Reshaping a nanobody against a STAS-like domain

A leucine on one of the target's helices lies at the centre of this binding site, surrounded by nonpolar side chains from the nanobody, with glutamates and arginines farther out. The target is a STAS-like domain-containing protein from a Hyphomicrobiales bacterium.

Target sequence: MIRVLDIVPSADTTEQGLALLTHLLRGLRQEGDVVISFDGLRTATPSFVNASFVELLRDYPLEEIKRRVKVVKSTRLINEVIKERLFREAKLRAA

Starting nanobody: QVQLQESGGGLVQAGGSLRLSCAASGNFDPIDIMGWYRQAPGKEREFVAAIPSSGRAFYADSVKGRFTISRDNAKNTVYLQMNSLKPEDTAVYYCASEFPRYWGQGTQVTVSS

This is the structural model for those sequences.
Amino acid sequence: MIRVLDIVPSADTTEQGLALLTHLLRGLRQEGDVVISFDGLRTATPSFVNASFVELLRDYPLEEIKRRVKVVKSTRLINEVIKERLFREAKLRAA
Amino acid sequence: QVQLQESGGGLVQAGGSLRLSCAASGNFDPIDIMGWYRQAPGKEREFVAAIPSSGRAFYADSVKGRFTISRDNAKNTVYLQMNSLKPEDTAVYYCASEFPRYWGQGTQVTVSS
Repeated sequence: MIRVLDIVPSADTTEQGLALLTHLLRGLRQEGDVVISFDGLRTATPSFVNASFVELLRDYPLEEIKRRVKVVKSTRLINEVIKERLFREAKLRAA
Repeated sequence: QVQLQESGGGLVQAGGSLRLSCAASGNFDPIDIMGWYRQAPGKEREFVAAIPSSGRAFYADSVKGRFTISRDNAKNTVYLQMNSLKPEDTAVYYCASEFPRYWGQGTQVTVSS
């Protein structure tokens, strides 16, 4: 399990998103699921999400990300930003 | 351990260009994100640009449109093309890998007015 607050002090910036991306890519290179905990966070910005979760689409199809990347201890606001940005980008790539 | 070697810094007039290079060696993992930070005198280190193994570049707002980061995965090398340089770009530029965990000794960029 990867805790966001163990890596970065907040989920606000592109730089912070890129730091999380490093851990996501390493986890996905292994077998099994990647579990991400947002424990202690209320929000995440589009900049953070674009540089972390959305960037995964360059290397992994959306269906694999949905299956293998598990978000836990999150909020509705965080989940909505992640989902909206991922589906929007995946739809653009399919067009 | 990863070793990072920066080059290409120097003194340049405002409006000019420089190209920085950073070669990674040792136990470098090609999946790692490479990038650049800078630190001006009396200021905190700030993010400049980064490029994941996918090749999609990310930039700080202050350098968008002027700087271009690129990556040669075969050489484990990242480049920073800096155009339209301003005195505000004066800083020590640090290459980073395992973004942002490891960085080199830095290369000085000085932009005179």

Every structure and outcome here comes from computer prediction, with no laboratory measurement behind it. Numbering runs sequentially along each chain, without an antibody scheme, and CDR1 to CDR3 are the nanobody's binding loops. Each step changes the nanobody and is compared with the current lead, initially the starting design.

1. Q: Binder Asp29 in CDR1 forms a salt bridge with target Arg29, and Pro52 in CDR2 rests against target Leu21 and Glu55. What follows from Asp29→Ile with Pro52→Glu? A: The modelled interface deteriorates sharply, and no reliable pose emerges. Losing a charge pair and placing an acid beside target Glu55 could each contribute.

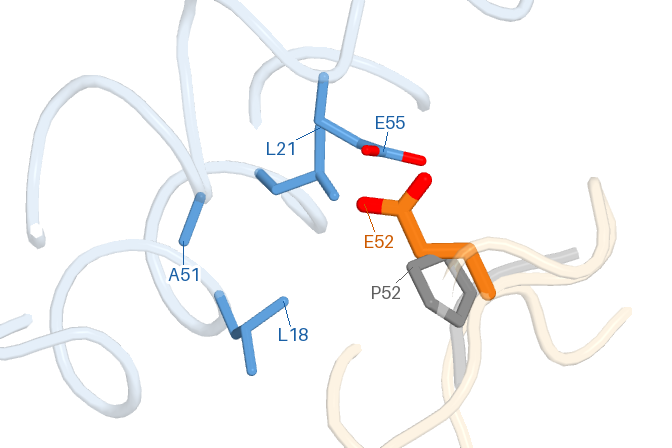
Pro52→Glu overlaid on the earlier pose near target Leu21 and Glu55, with the old side chain gray, the new one orange and target residues blue. Here and below, any dashes link polar atoms that lie close in one sampled model; the text goes by what most predictions agree on, which may be fewer bonds.

2. Q: Binder Glu98 in CDR3 lies against target Arg26 and pairs with its charge. How does Glu98→Leu fare? A: Predicted affinity is lower. Leu98 finds no lasting partner, and the loop's contacts rearrange: binder Phe99 leaves target Glu15 for Ala19 and Thr22, while binder Arg101 pairs with Glu15. The likely cost is a salt bridge surrendered with nothing gained at position 98.

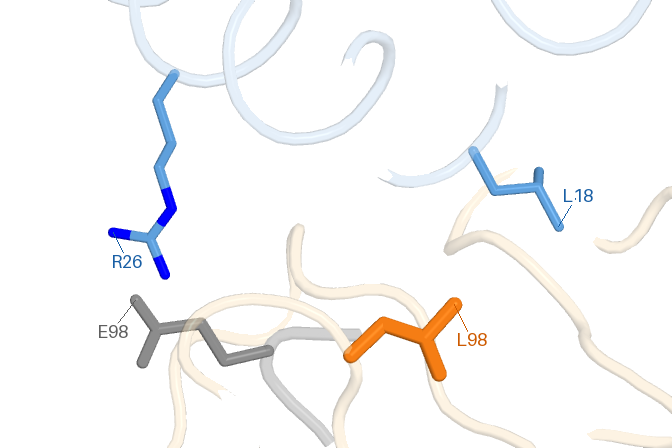
Glu98→Leu beside target Leu18 and Arg26.

3. Q: Binder Ile33 in CDR1 touches target Leu18 and Leu21, while Ser54 in CDR2 hydrogen-bonds to target Glu55 and touches Arg58. What do Ile33→Ser and Ser54→Asn do together? A: The variant underperforms badly in silico and cannot be placed with confidence. Serine offers the leucines little nonpolar surface, and asparagine may misplace the hydrogen bond, but their effects cannot be separated.

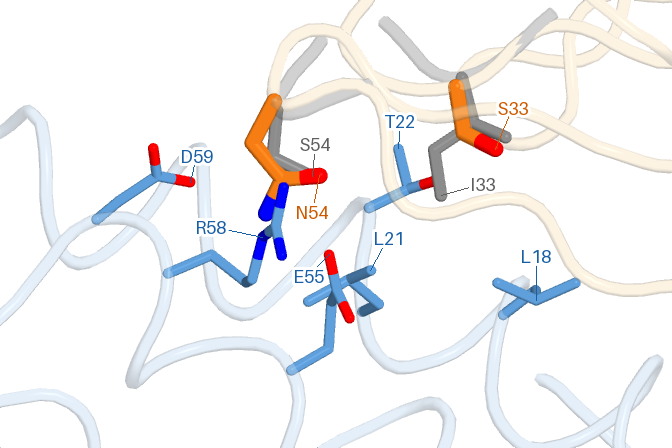
Ile33→Ser and Ser54→Asn overlaid on the earlier pose near target Leu18, Leu21 and Glu55.

4. Q: Binder Phe58 in CDR2 contacts target Thr14, Leu18, Ala51 and Glu55, and Phe99 in CDR3 contacts target Glu15 and Leu18. What comes of Phe58→Tyr with Phe99→Ile? A: Predicted affinity is much lower, with no trustworthy pose. The added hydroxyl may lack room, or the branched isoleucine may fit poorly. Both changes disturb residues that cover target Leu18.

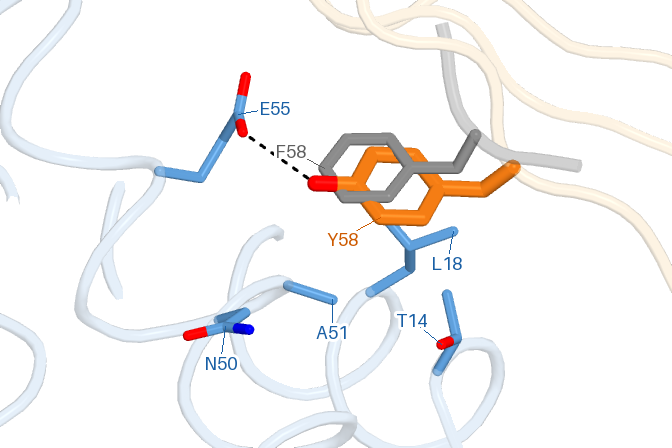
Phe58→Tyr among target Thr14, Leu18, Ala51 and Glu55.

5. Q: Binder Ile33 sits against target Leu18 and Leu21. What happens with Ile33→Tyr alone? A: The modelled interface deteriorates severely, and the binder's position becomes uncertain. An aromatic ring is probably too large for this space in the existing arrangement.

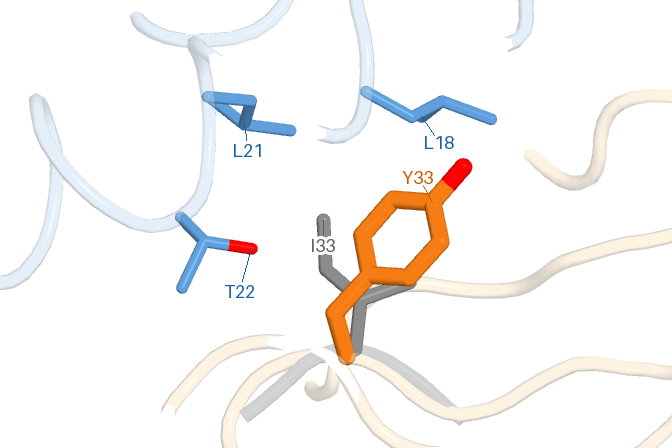
Ile33→Tyr overlaid on the earlier pose near target Leu18, Leu21 and Thr22.

6. Q: In CDR3, binder Glu98 pairs with target Arg26, and Phe99 touches target Glu15 and Leu18. What is the effect of Glu98→Phe with Phe99→Leu? A: The pair outperforms the starting design in silico and becomes the current lead. Phe98 now covers target Leu18, while Leu99 reaches target Thr22, His23 and Arg26 and makes a backbone hydrogen bond to Arg26. The salt bridges from binder Glu98 and Asp32 to that arginine both disappear. Broader packing along the helix seems to repay their loss, though the gain belongs to the two changes together.

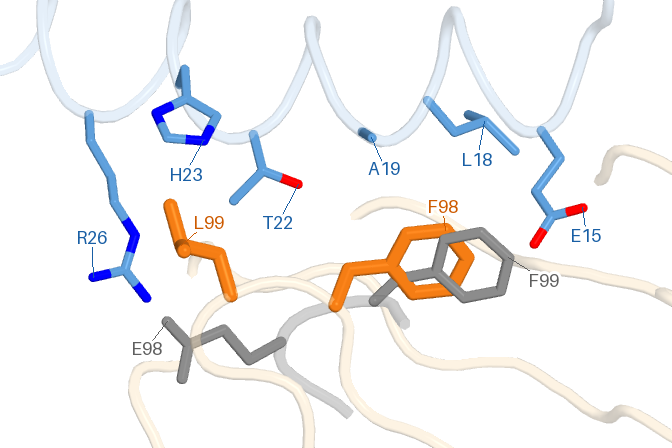
Glu98→Phe and Phe99→Leu near target Leu18, Thr22, His23 and Arg26, with the old binder overlaid on the new pose.

7. Q: Binder Leu99 now lies against target Thr22, His23 and Arg26. What does the reversal Leu99→Phe do? A: Predicted affinity is lower, so leucine stays. The ring keeps target Thr22, His23 and the backbone hydrogen bond but no longer packs against Arg26. Binder Asp32 regains its salt bridge, while framework Phe47 loses target Leu18. With Phe98 next door, leucine apparently fits this stretch of helix better.

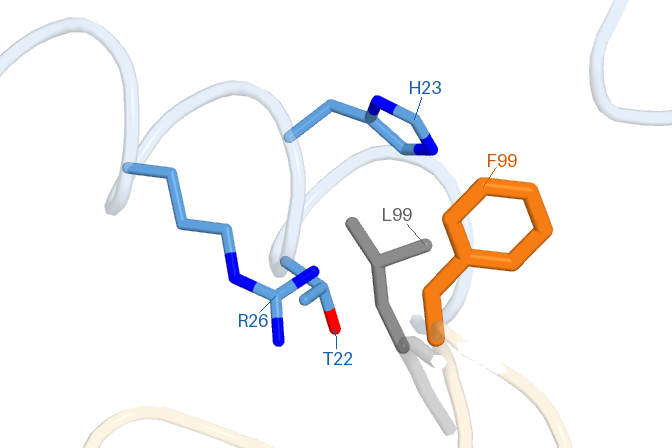
Leu99→Phe beside target Thr22, His23 and Arg26.

8. Q: Binder Ala50 in CDR2 only grazes target Leu18. How does Ala50→Trp turn out? A: It underperforms heavily in silico, yielding no dependable pose. A light contact need not mean spare room, and tryptophan probably crowds the residues already gathered around target Leu18.

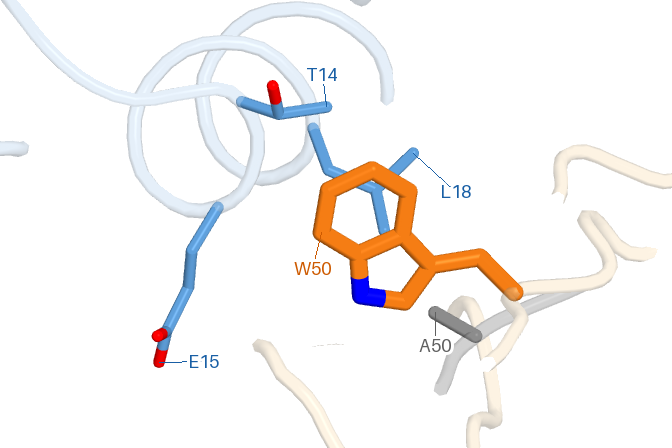
Ala50→Trp near target Thr14, Glu15 and Leu18.

9. Q: Binder Ser54 hydrogen-bonds to target Glu55 and rests against Arg58. Where does Ser54→Arg lead? A: The modelled interface deteriorates. Arg54 forms a salt bridge with target Asp59 but gives up both of serine's contacts. Binder Arg56 also loses its packing against target Glu55, while gaining a backbone hydrogen bond to it. A flexible charge pair at the rim seems worth less than the compact arrangement it replaces.

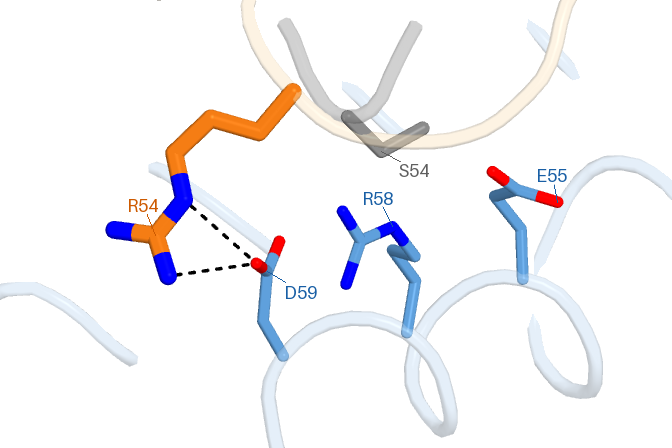
Ser54→Arg near target Glu55, Arg58 and Asp59.

10. Q: In CDR1, binder Asp32 lightly brushes target Thr22 and Arg26, and Ile33 touches target Leu18 and Leu21. What results from Asp32→Phe with Ile33→Ser? A: Predicted affinity is far lower, and the complex has no convincing pose. Ser33 is shared with step 3, which casts suspicion on it, but a bulky ring replacing the acid near target Arg26 could also be responsible.

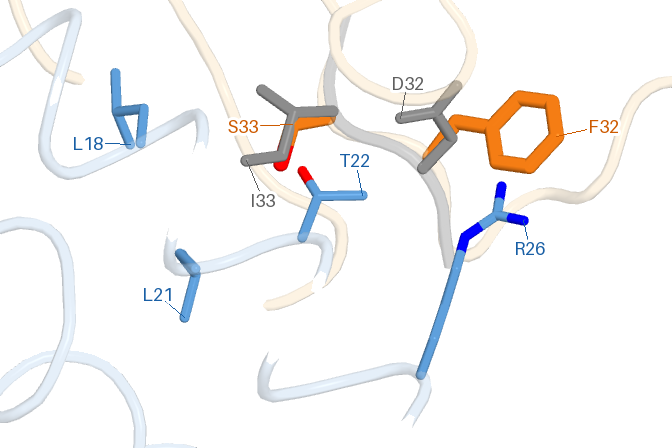
Asp32→Phe and Ile33→Ser overlaid on the earlier pose near target Leu18, Leu21, Thr22 and Arg26.

11. Q: Binder Pro100 in CDR3 makes only glancing contact with target Arg26. What does Pro100→Gln bring? A: The modelled interface deteriorates greatly. Gln100 holds no steady contact with the target, and binder Leu99 loses its backbone hydrogen bond to Arg26. Proline restricts backbone motion, so it probably matters by holding its neighbour in position.

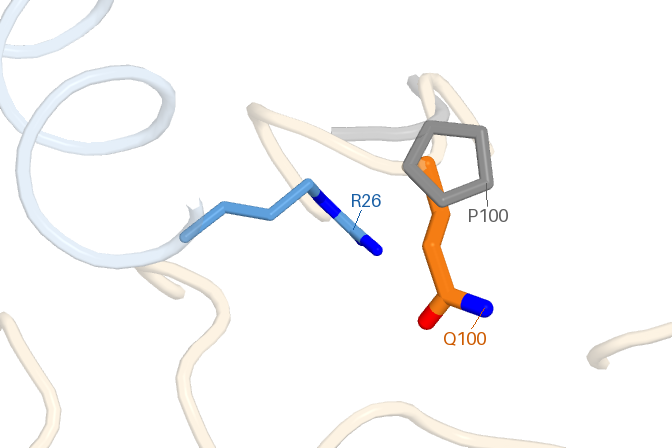
Pro100→Gln beside target Arg26.

12. Q: Binder Ile31 in CDR1 leans on target Leu25 and Arg29, and Ser54 hydrogen-bonds to target Glu55 beside Arg58. How do Ile31→Asp and Ser54→Gln fare? A: They underperform by a wide margin in silico, with no credible pose. Aspartate might complement an arginine, but it cannot replace the nonpolar contact with target Leu25. Glutamine may also be too long for serine's role, so the cause remains open.

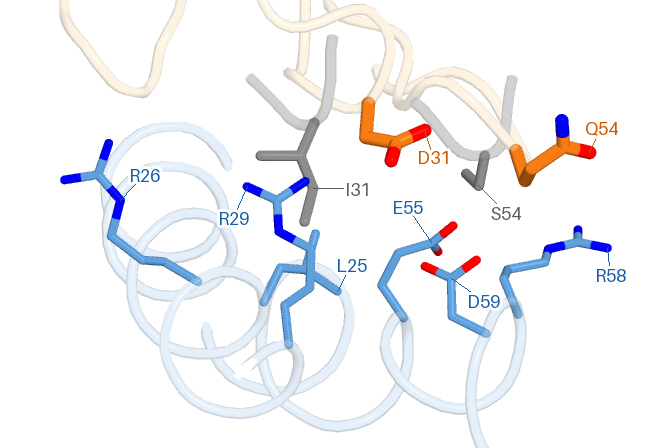
Ile31→Asp and Ser54→Gln near target Leu25, Arg29, Glu55 and Arg58.

13. Q: Binder Phe98 covers target Leu18. What is the result of Phe98→Trp? A: Predicted affinity is lower. Trp98 keeps target Leu18 and adds Ala19, but framework Phe47 loses its contact with target Glu15. The larger ring may gain its extra surface by unsettling the packing nearby.

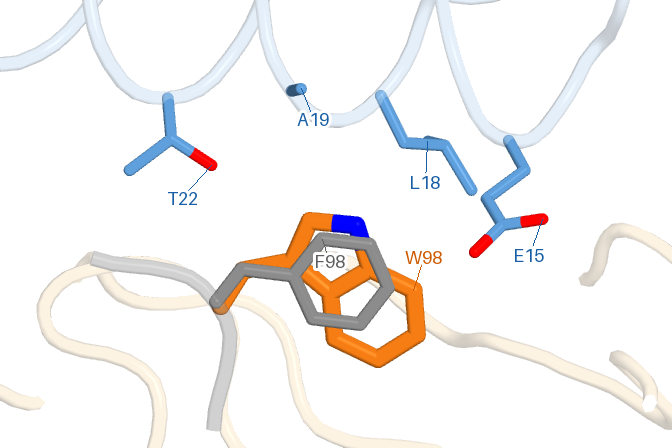
Phe98→Trp near target Glu15, Leu18 and Ala19.

14. Q: Binder Ile33 still contacts target Leu18 and Leu21. What follows from Ile33→Asp? A: The modelled interface deteriorates drastically, leaving the pose unresolved. Burying a carboxylate against two leucines would strip away its water without supplying a partner, which is the likely penalty.

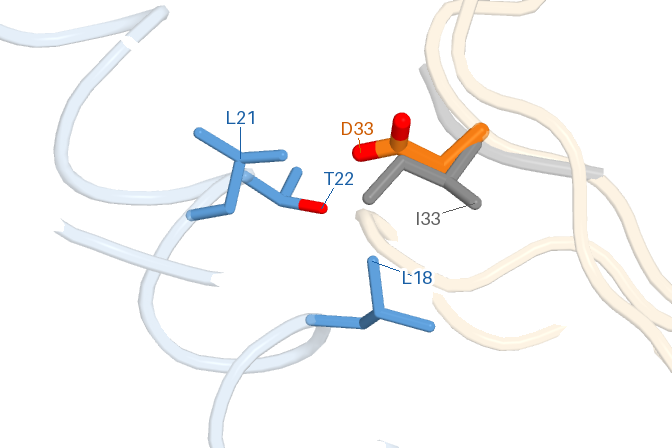
Ile33→Asp overlaid on the earlier pose near target Leu18, Leu21 and Thr22.

15. Q: At that same contact with target Leu18 and Leu21, what follows from the binder change Ile33→Val? A: Predicted affinity is much higher, and this variant becomes the current lead. Val33 keeps target Leu18, releases Leu21 and gains a backbone hydrogen bond to Thr22. Binder Asp32 now touches and hydrogen-bonds to target Thr22 too, and Phe98 adds target Glu15. In exchange, binder Phe47 loses target Leu18, and Leu99 stops packing against target Arg26. Removing one carbon plausibly lets CDR1 settle closer to the helix while keeping the contact nonpolar.

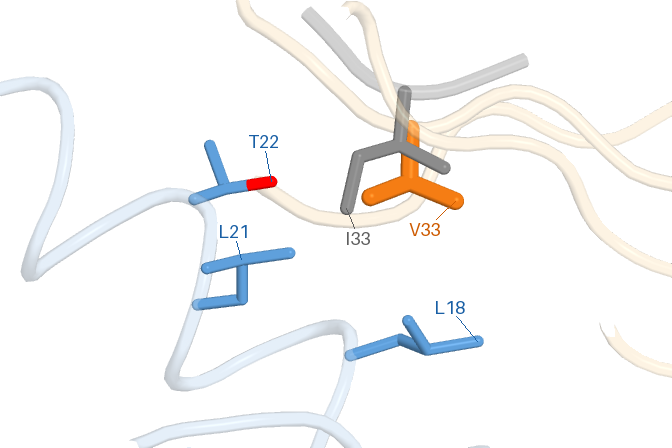
Ile33→Val beside target Leu18, Leu21 and Thr22.

16. Q: Binder Ile31 touches target Leu25, Arg26 and Arg29, while Val33 touches target Leu18 and bonds through its backbone to Thr22. What do Ile31→Gln and Val33→Tyr produce? A: The variant underperforms markedly in silico. The pose shifts, with Tyr33 contacting target Leu18, Leu21, Glu55 and Arg58 and hydrogen-bonding to Glu55. Gln31 makes a backbone hydrogen bond to target Arg58, but binder Asp29 loses its salt bridges to target Arg26 and Arg29. The ring may fit only by pulling CDR1 off its anchors, though Gln31 could share the blame.

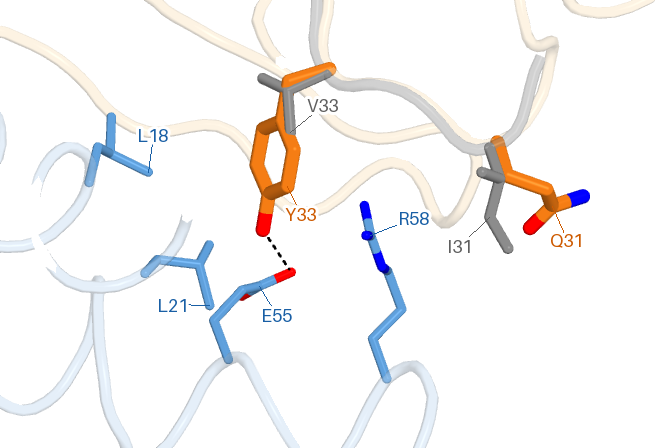
Ile31→Gln and Val33→Tyr near target Leu18, Leu21, Glu55 and Arg58, with the old binder overlaid on the new pose.

17. Q: Binder Ser54 meets target Glu55 and Arg58, and Phe58 spans target Thr14, Leu18, Ala51 and Glu55. What happens with Ser54→Arg and Phe58→Ser? A: Predicted affinity is far lower, and no pose is well supported. Arg54 alone was unfavorable but still gave a pose in step 9, so removing the broad aromatic contact probably adds to the damage.

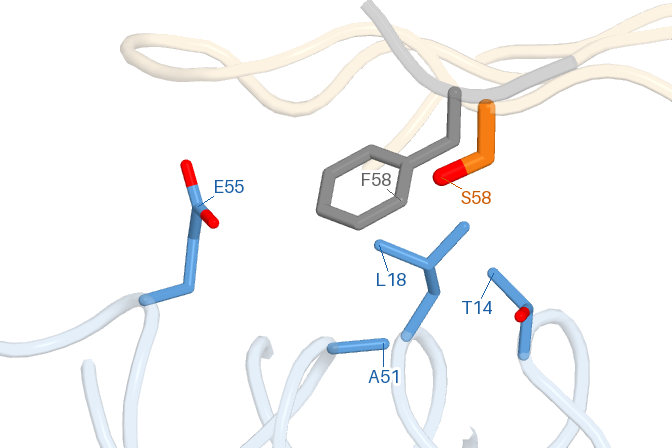
Phe58→Ser among target Thr14, Leu18, Ala51 and Glu55.

18. Q: Binder Val33 meets target Leu18 and Thr22, and Phe98 meets target Glu15 and Leu18. How do Val33→Arg and Phe98→Lys turn out? A: The modelled interface deteriorates steeply, and the binder finds no secure placement. Although the site has acidic residues, both changes put long, charged side chains beside target Leu18, where they are probably hard to bury.

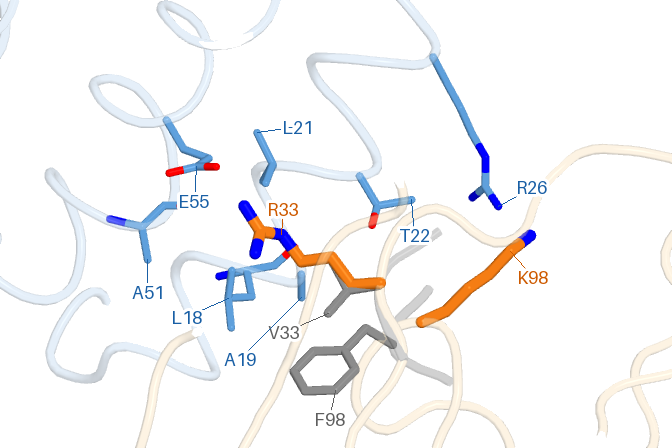
Val33→Arg and Phe98→Lys overlaid on the earlier pose near target Leu18, Thr22 and Arg26.

The best design overall comes from step 15 and carries Ile33→Val, Glu98→Phe and Phe99→Leu. It far outperforms the starting nanobody in silico, and its interface is predicted with confidence.

Final nanobody: QVQLQESGGGLVQAGGSLRLSCAASGNFDPIDVMGWYRQAPGKEREFVAAIPSSGRAFYADSVKGRFTISRDNAKNTVYLQMNSLKPEDTAVYYCASFLPRYWGQGTQVTVSS

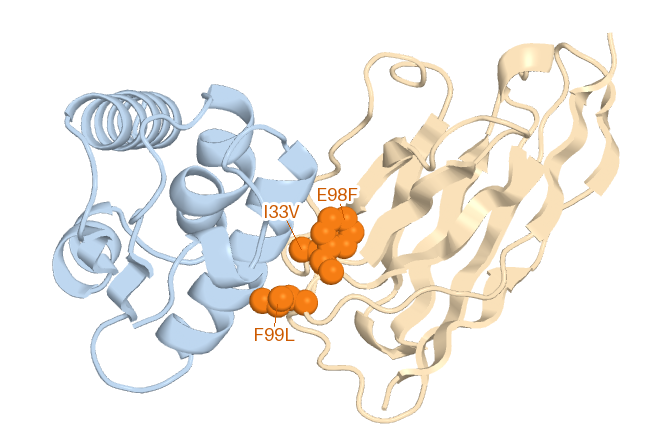
The whole final complex, with the target pale blue, the binder pale orange and the side chains that differ from the start as orange spheres.

The predictions favor closely fitted nonpolar cover for target Leu18: a small branched valine at binder position 33 and phenylalanines at 58 and 98, with alanine left at 50. Along the same helix, they favor binder Leu99 against target Thr22 and His23, supported by Pro100, with Val33 and Asp32 hydrogen-bonding to Thr22.

At the edges, the favored design keeps binder Asp29 paired with target Arg26 and Arg29, and Ile31 against target Leu25. Binder Pro52, Ser54 and Arg56 gather around target Glu55, while framework Tyr37 and Phe47 meet target Glu15. Several of these were changed only in pairs or not at all, so their individual importance is less certain.

The predictions argue against charge or bulk at binder position 33, tryptophan at 50 or 98, arginine at 54 and glutamine in place of Pro100. On this target, they favor a snug central fit over extra contacts that displace established ones.